# Mutations at the interface between an antibody Fv and an S1 motif domain

The starting design was an antibody Fv modelled against the S1 motif domain of polyribonucleotide nucleotidyltransferase from *Bdellovibrio bacteriovorus*.

Target sequence: GKTYKGRIVKIAEFGAFVEILPNTQGLLHISEISNERVRAVSDVLKEGEIIDVKVLEVDRSGRVKLSRK

Starting design: VH: EVTLKESGPALVKPTQTLTLTCTFSGFSPSTGKTEDGWIRQPPGKALEWLANISIKGDKDYNPSLKNRLTISKDTSKNQVVLTMTNMDPVDTATYYCARGEEFLLIVWGQGTMVTVSS VL: DIQMTQSPSSLSASVGDRVTITCLASEDLFSYLAWYQQKPGKAPKLLIYADDKLQSGVPSRFSGSGSGTDYTLTISSLQPEDFATYYCQQELSTILTFGGGTKVEIK

Folding the sequences together gives this model.
Amino acid sequence: GKTYKGRIVKIAEFGAFVEILPNTQGLLHISEISNERVRAVSDVLKEGEIIDVKVLEVDRSGRVKLSRK
Amino acid sequence: EVTLKESGPALVKPTQTLTLTCTFSGFSPSTGKTEDGWIRQPPGKALEWLANISIKGDKDYNPSLKNRLTISKDTSKNQVVLTMTNMDPVDTATYYCARGEEFLLIVWGQGTMVTVSS
Amino acid sequence: DIQMTQSPSSLSASVGDRVTITCLASEDLFSYLAWYQQKPGKAPKLLIYADDKLQSGVPSRFSGSGSGTDYTLTISSLQPEDFATYYCQQELSTILTFGGGTKVEIK
Repeated sequence: GKTYKGRIVKIAEFGAFVEILPNTQGLLHISEISNERVRAVSDVLKEGEIIDVKVLEVDRSGRVKLSRK
Repeated sequence: EVTLKESGPALVKPTQTLTLTCTFSGFSPSTGKTEDGWIRQPPGKALEWLANISIKGDKDYNPSLKNRLTISKDTSKNQVVLTMTNMDPVDTATYYCARGEEFLLIVWGQGTMVTVSS
Repeated sequence: DIQMTQSPSSLSASVGDRVTITCLASEDLFSYLAWYQQKPGKAPKLLIYADDKLQSGVPSRFSGSGSGTDYTLTISSLQPEDFATYYCQQELSTILTFGGGTKVEIK
């Protein structure tokens, strides 16, 4: 539930990959970017941008899910 | 405690345009994430998503059917409408409307069977 | 589009059996996957979302697991009312796609 500073390293149609720690990336899914529907990820996020994100969960494979809501 | 009901013709001739209406009854809290959609299922076959419309009116369509589909919303009548042009016998299916959030279909209508034949 | 492949397409099992249904996606879903149950003549019903989270009112004998491209729905002890077809659906892309379905017959 803590907020991290993360750097956007890649934009995909379904979300953005965000580096929150060295060698640690998480997925910010398009549904987690805002409390309002986002039409396209690139309309609201850009590669290289620093954003505040929360860790929602880490799955068994170490995959990190993020939220900006 | 929201219910959805599909309405429209049971029989359509090839080349005609199908219009289906989904009417919402009861209370459903809406958020900026609420979406309403249409899904169809040919007899004995898998589910196929057709279209969604958001609370703000943003629309998404199945790319294979995009040129034939139009989804619209009339909030004053609590209705969502789907039109599908140039109907063909392969479009024979049960058509469902559903309400949910973005990528998830939570409350479904009972479905309406539409047969397309000469 | 994200392609979803379910296996098996059908199965028969006895009451009390453990049943496992597999869903394979054409790309990593990051656990954004849902399962629906559809009984004959009825609309689908949401069972599981986000891979392993049970929808309200769904019996605990249903569970989901998986990661990456491979996901599984398990029914730990099959009941007569579980006779249905089950569909997976990816929650990642705005272009929604479903698996082909798995028909579960009680026998």

Numbering is sequential along each chain; binder residues are marked VH or VL, and unmarked residues belong to the target. VH lay along the target segment from His29 to Arg37, which includes a short helix, and met Arg37 with acidic side chains. VL covered Phe14 and the neighbouring strands, including Phe17, Leu27, His29, Arg63 and Lys65.

All structures, and every gain, loss or lack of change in binding, were computed rather than measured. Each variant was made from and compared with the working design, the best obtained up to that point.

## CDR-H1 and CDR-H3

VH Lys33Leu, in CDR-H1, greatly reduced predicted binding. The lysine had hydrogen-bonded to the target backbone at Ser31 and Ser34 and rested against Asn35, whereas the variant could not be placed reliably. A leucine side chain cannot donate hydrogen bonds, which probably made it a poor match for this polar surface.

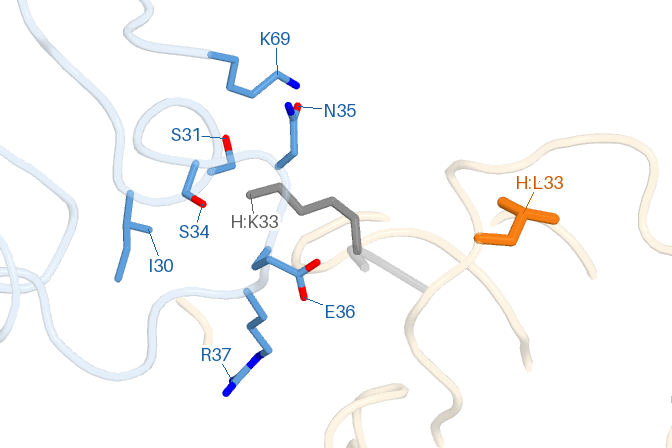
VH Lys33Leu overlaid on the earlier pose near Ser31, Ser34 and Asn35, with the old side chain gray, the new one orange and target residues blue. Throughout, dashed lines are the polar contacts of just the one model drawn; the text follows the consensus of the predictions, so the two can differ.

The CDR-H3 variant VH Phe103Tyr was expected to be a weaker binder. Phenylalanine had packed against His29, Ile30 and Ser31, and no dependable binding mode emerged with tyrosine. The added hydroxyl may have lacked room or a polar partner.

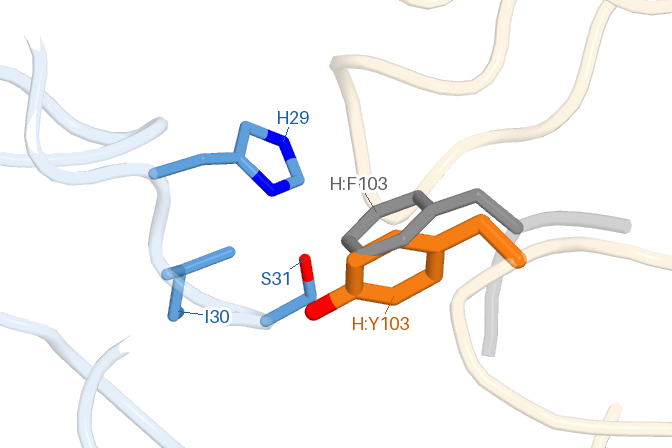
VH Phe103Tyr beside target His29, Ile30 and Ser31.

With VH Glu35Lys, in CDR-H1, predicted binding was reduced. The glutamate had lain against Arg37 and formed a salt bridge with it. Although the variant's position was uncertain, reversing the charge would plausibly turn that attraction into repulsion.

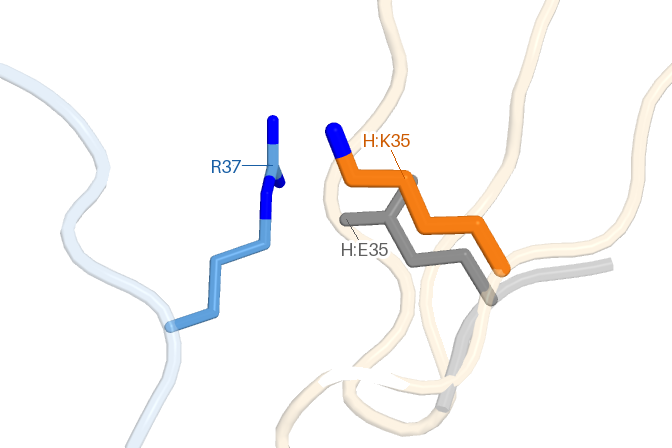
VH Glu35Lys with target Arg37.

VH Lys33Arg/VL Ser31Ile reduced predicted binding. Arginine kept the charge of the lysine that had bonded to the target backbone but changed its shape, while isoleucine replaced a CDR-L1 serine that only grazed Asp59 and Lys65. The modelled complex was unreliable, and the loss could not be assigned to either mutation.

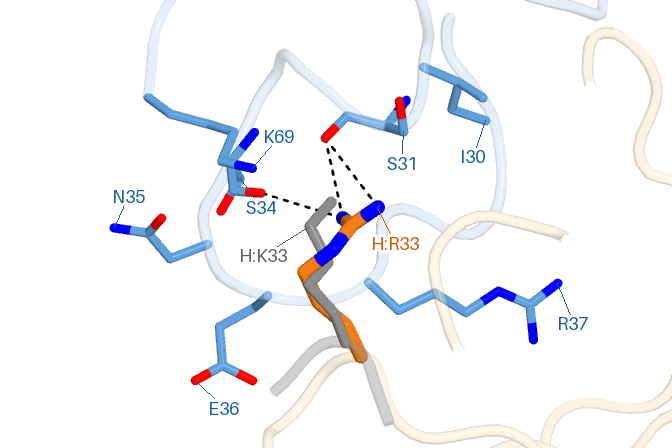
VH Lys33Arg near target Ser31, Ser34 and Asn35.

VH Gly32Ala left predicted binding essentially unchanged and was not retained. The CDR-H1 glycine had formed a backbone-to-backbone hydrogen bond with Arg37, whereas alanine made only marginal contact with Asn35. That bond therefore appeared dispensable in this setting.

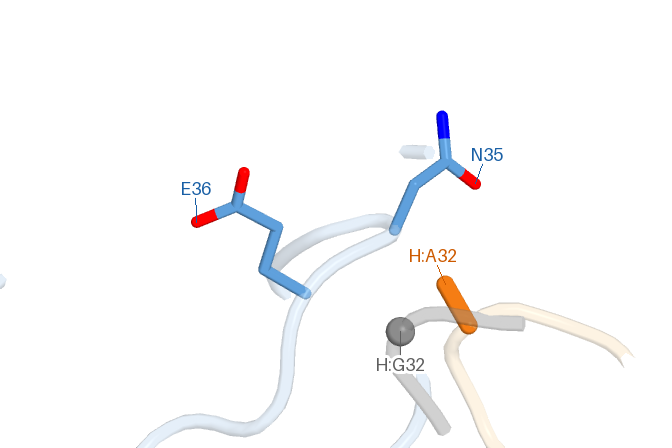
VH Gly32Ala beside target Asn35 and Glu36.

## CDR-H2 and the CDR3 loops

The CDR-H2 variant VH Asp60Phe was expected to be a much weaker binder. It removed a salt bridge to Arg37 and yielded no convincing complex. Together with the result at VH Glu35, this suggested that the target arginine needed acidic partners.

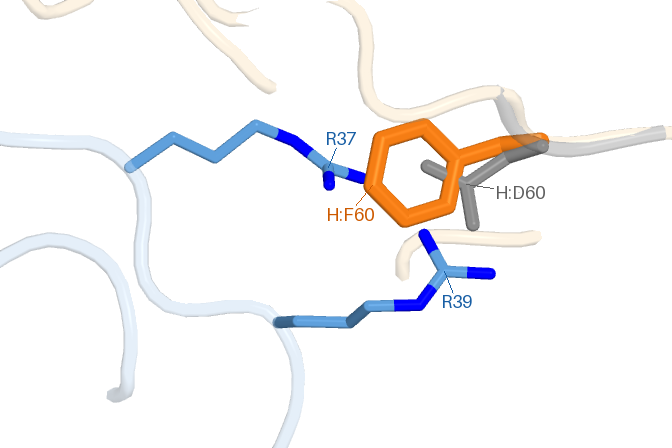
VH Asp60Phe overlaid on the earlier pose, with target Arg37 and Arg39.

Predicted binding after VH Ser54Asn, also in CDR-H2, was about the same. Both small polar side chains only brushed Arg37, and the loss of packing between VH Glu35 and that arginine carried no evident cost. The starting sequence remained the working design.

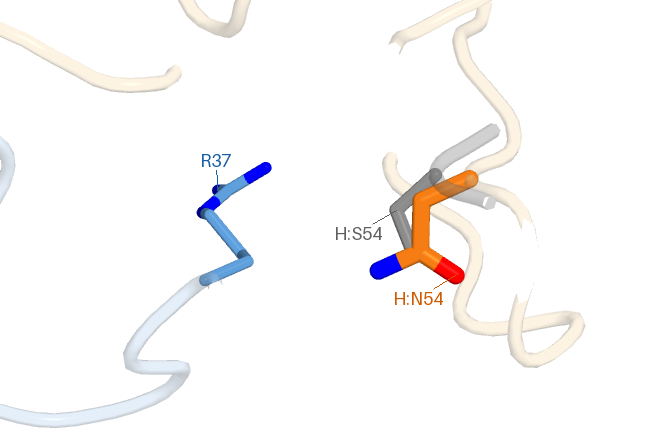
VH Ser54Asn near target Arg37.

VH Glu102Asp/VL Glu91Asn, in CDR-H3 and CDR-L3, greatly improved predicted binding, and both mutations were carried forward. The shorter VH aspartate still packed against target Ser31, while the VL asparagine gave up a backbone hydrogen bond to His29 and scarcely touched it. Elsewhere, VH Ser54 and VH Phe103 gained packing against Arg37, and VH Lys33 lost its bond to Ser34. A closer fit around Arg37 may have contributed, but this variant did not separate the two mutations.

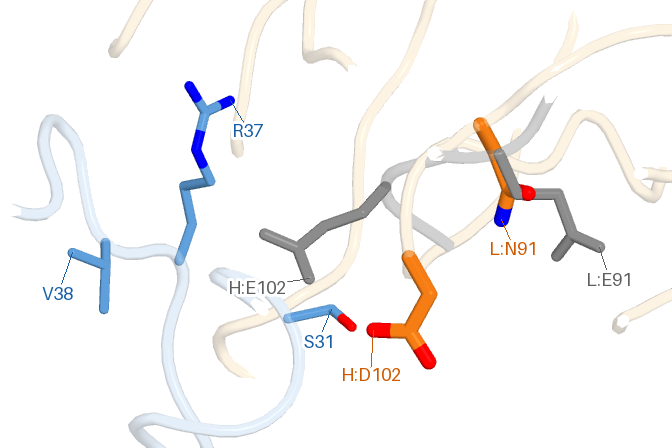
VH Glu102Asp/VL Glu91Asn with target Ser31, Arg37 and Val38.

In the new working design, VH Asp60Tyr sharply reduced predicted binding. The salt bridge to Arg37 was again removed, and the Fv had no well-defined placement. Neither aromatic residue had substituted for aspartate, consistent with a need for negative charge, small size or both.

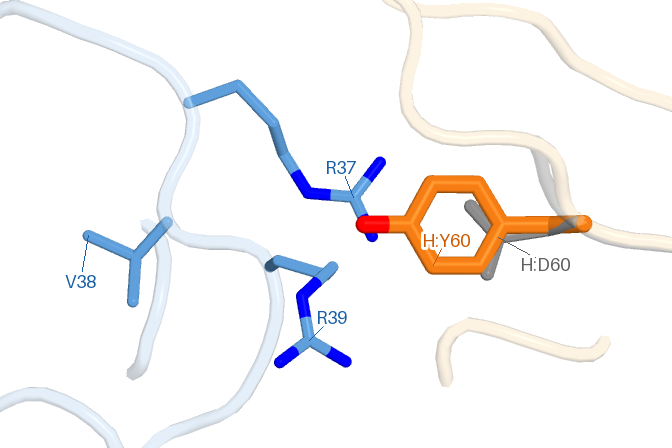
VH Asp60Tyr overlaid on the earlier pose, with target Arg37, Val38 and Arg39.

## The VL loops and CDR-H3

VL Tyr32Ala/VL Leu92Val was expected to be a far weaker binder. The CDR-L1 tyrosine had packed against His29 and Lys65; the CDR-L3 leucine had contacted Phe14 and made a backbone hydrogen bond to His29. The smaller pair gave no trustworthy model of the complex. Lost packing was a likely cause, although the share of each mutation was unresolved.

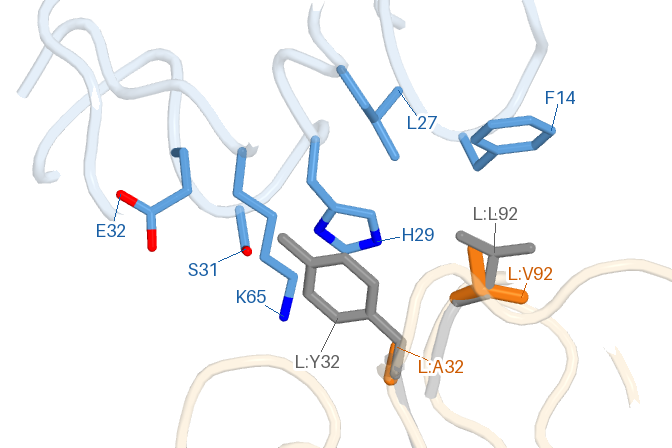
VL Tyr32Ala/VL Leu92Val overlaid on the earlier pose, near target Phe14, His29 and Lys65.

VL Phe30Trp, in CDR-L1, improved predicted binding and entered the working design. Tryptophan kept the contacts with Phe17, Leu27 and Arg63, lost that with Phe14 and gained a backbone hydrogen bond to Lys65. VL Thr94 also acquired a hydrogen bond to Glu13. The larger ring may have suited this largely hydrophobic patch while seating VL better for polar contacts.

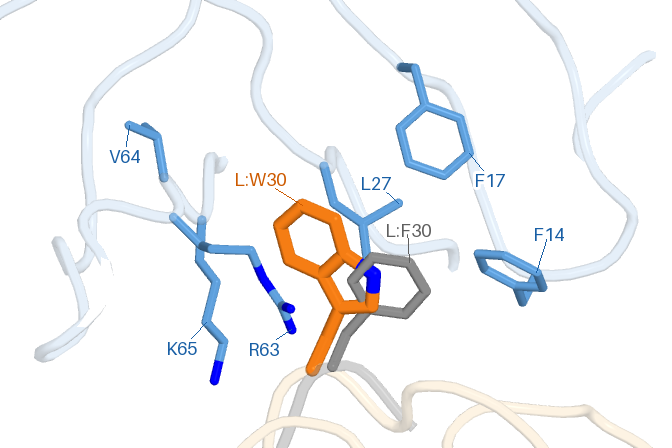
VL Phe30Trp among target Phe14, Phe17, Leu27, Arg63 and Lys65.

With VL Thr94Tyr, in CDR-L3, predicted binding was reduced. Threonine had hydrogen-bonded to Glu13 through both backbone and side chain, whereas tyrosine merely skimmed Glu13 and Arg37. VH Ser54 also lost its packing against Arg37, suggesting that the bulkier residue disturbed the surrounding fit.

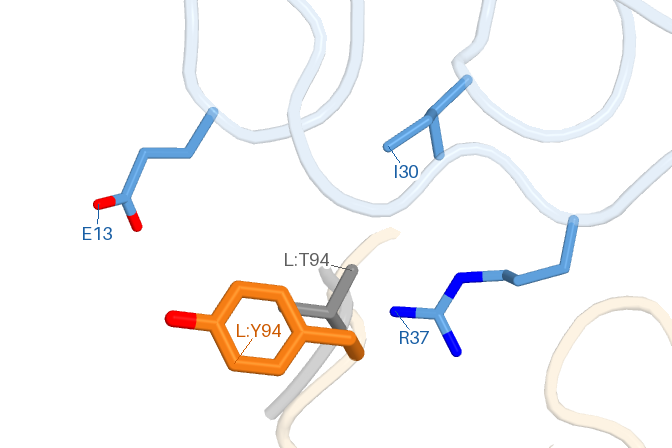
VL Thr94Tyr with target Glu13, Ile30 and Arg37.

The reversion VH Asp102Glu was expected to give a weaker binder. Glutamate still packed against target Ser31 and formed a salt bridge with Lys69, but it also approached the like-charged Glu32. Repulsion may have outweighed the new attraction. This supported a contribution from VH Asp102 to the earlier paired gain, leaving that of VL Asn91 unknown.

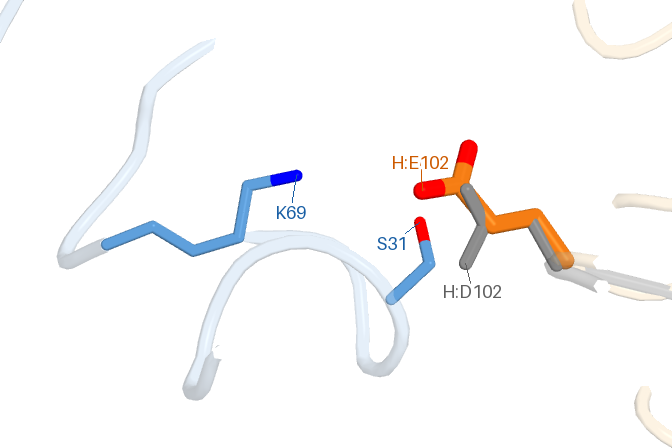
VH Asp102Glu near target Ser31 and Lys69.

VH Phe103Ile caused a large reduction in predicted binding. The phenylalanine ring had spanned His29, Ile30 and Arg37, while isoleucine hardly reached His29. Given the earlier tyrosine result, the site appeared to favor a flat, wholly nonpolar ring, with hydrophobicity alone being insufficient.

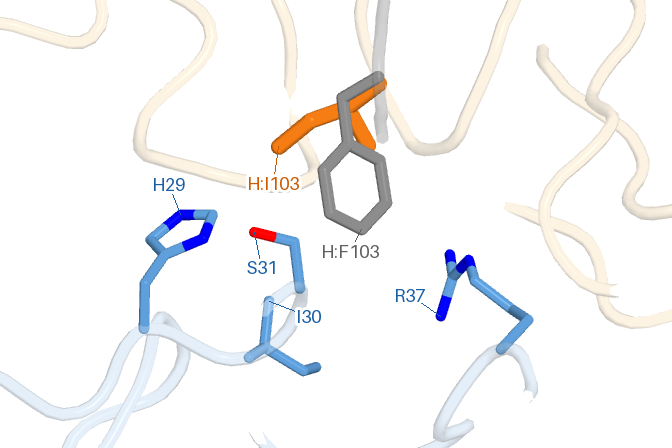
VH Phe103Ile beside target His29, Ile30, Ser31 and Arg37.

When combined as VH Asp102Glu/VL Thr94Tyr, two of these mutations greatly reduced predicted binding. The glutamate again paired with Lys69 and lay near Glu32, but no longer packed against target Ser31. The tyrosine this time rested on Glu13 and hydrogen-bonded to it, though without threonine's backbone bond, and VH Phe103 lost its packing against Arg37. The penalties seen separately appeared to accumulate.

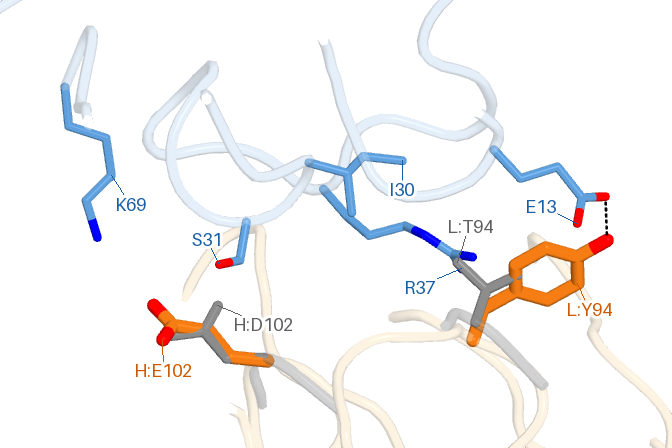
VH Asp102Glu/VL Thr94Tyr with target Glu13, Ser31, Arg37 and Lys69.

## CDR-L1 and CDR-H2

The variant VL Trp30Gln was expected to be a much weaker binder. Tryptophan had covered Phe17, Leu27 and Arg63 and made a backbone hydrogen bond to Lys65; with glutamine, the binding mode was uncertain. A flexible polar side chain probably could not supply the broad surface offered by either aromatic residue.

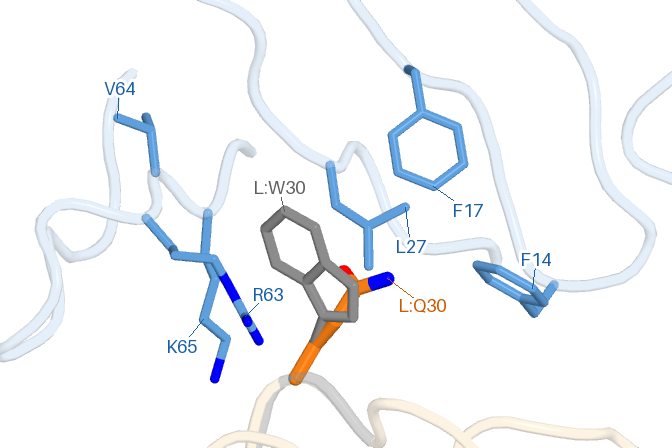
VL Trp30Gln overlaid on the earlier pose, near target Phe17, Leu27, Arg63 and Lys65.

With VH Asp58Tyr, in CDR-H2, predicted binding was improved, and the mutation was kept. Aspartate had packed only against Arg39, whereas tyrosine extended across Arg37, Val38 and Arg39. Aromatic rings lie well against arginine side chains, which may explain the gain. Unlike VH Asp60, this aspartate had no salt bridge to lose.

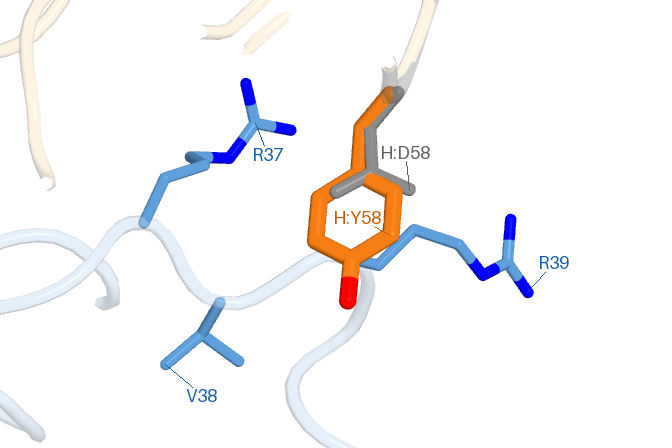
VH Asp58Tyr alongside target Arg37, Val38 and Arg39.

## The interface as a whole

The best design overall carried VH Asp58Tyr/VH Glu102Asp/VL Phe30Trp/VL Glu91Asn. It was expected to be a much stronger binder than the starting design, and its interface was predicted with confidence.

Final design: VH: EVTLKESGPALVKPTQTLTLTCTFSGFSPSTGKTEDGWIRQPPGKALEWLANISIKGYKDYNPSLKNRLTISKDTSKNQVVLTMTNMDPVDTATYYCARGEDFLLIVWGQGTMVTVSS VL: DIQMTQSPSSLSASVGDRVTITCLASEDLWSYLAWYQQKPGKAPKLLIYADDKLQSGVPSRFSGSGSGTDYTLTISSLQPEDFATYYCQQNLSTILTFGGGTKVEIK

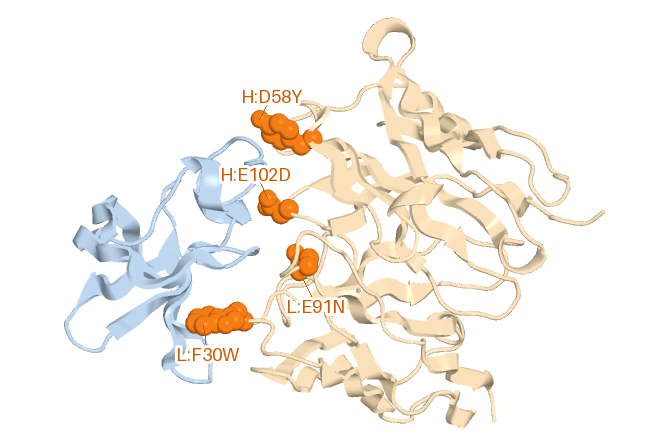
The final complex, with the target pale blue, the binder pale orange and side chains that differ from the start as orange spheres.

In this model, salt bridges also joined VH Lys56 to Glu36, VL Asp28 to Arg63, VL Asp51 and VL Asp52 to Arg60, and VL Lys53 to Glu57, although no variant tested them.

Around target Arg37, the predictions favored acidic residues at VH 35 and VH 60, with tyrosine at VH 58 lying along the loop. Near His29 and the short helix, they favored phenylalanine at VH 103, the shorter acid aspartate at VH 102, and lysine at VH 33 to bond with the target backbone. On the strand surface, they favored a large aromatic residue at VL 30, preferably tryptophan, supported by VL Tyr32 and VL Leu92, which were tested only together.

Modest changes at VH 32 and VH 54 were tolerated without benefit. The predictions argued against replacing the acidic partners of Arg37, extending a negative charge toward Glu32, exchanging the compact VL Thr94 for tyrosine, adding a hydroxyl to VH Phe103, or giving up the aromatic rings at VH 103 and VL 30.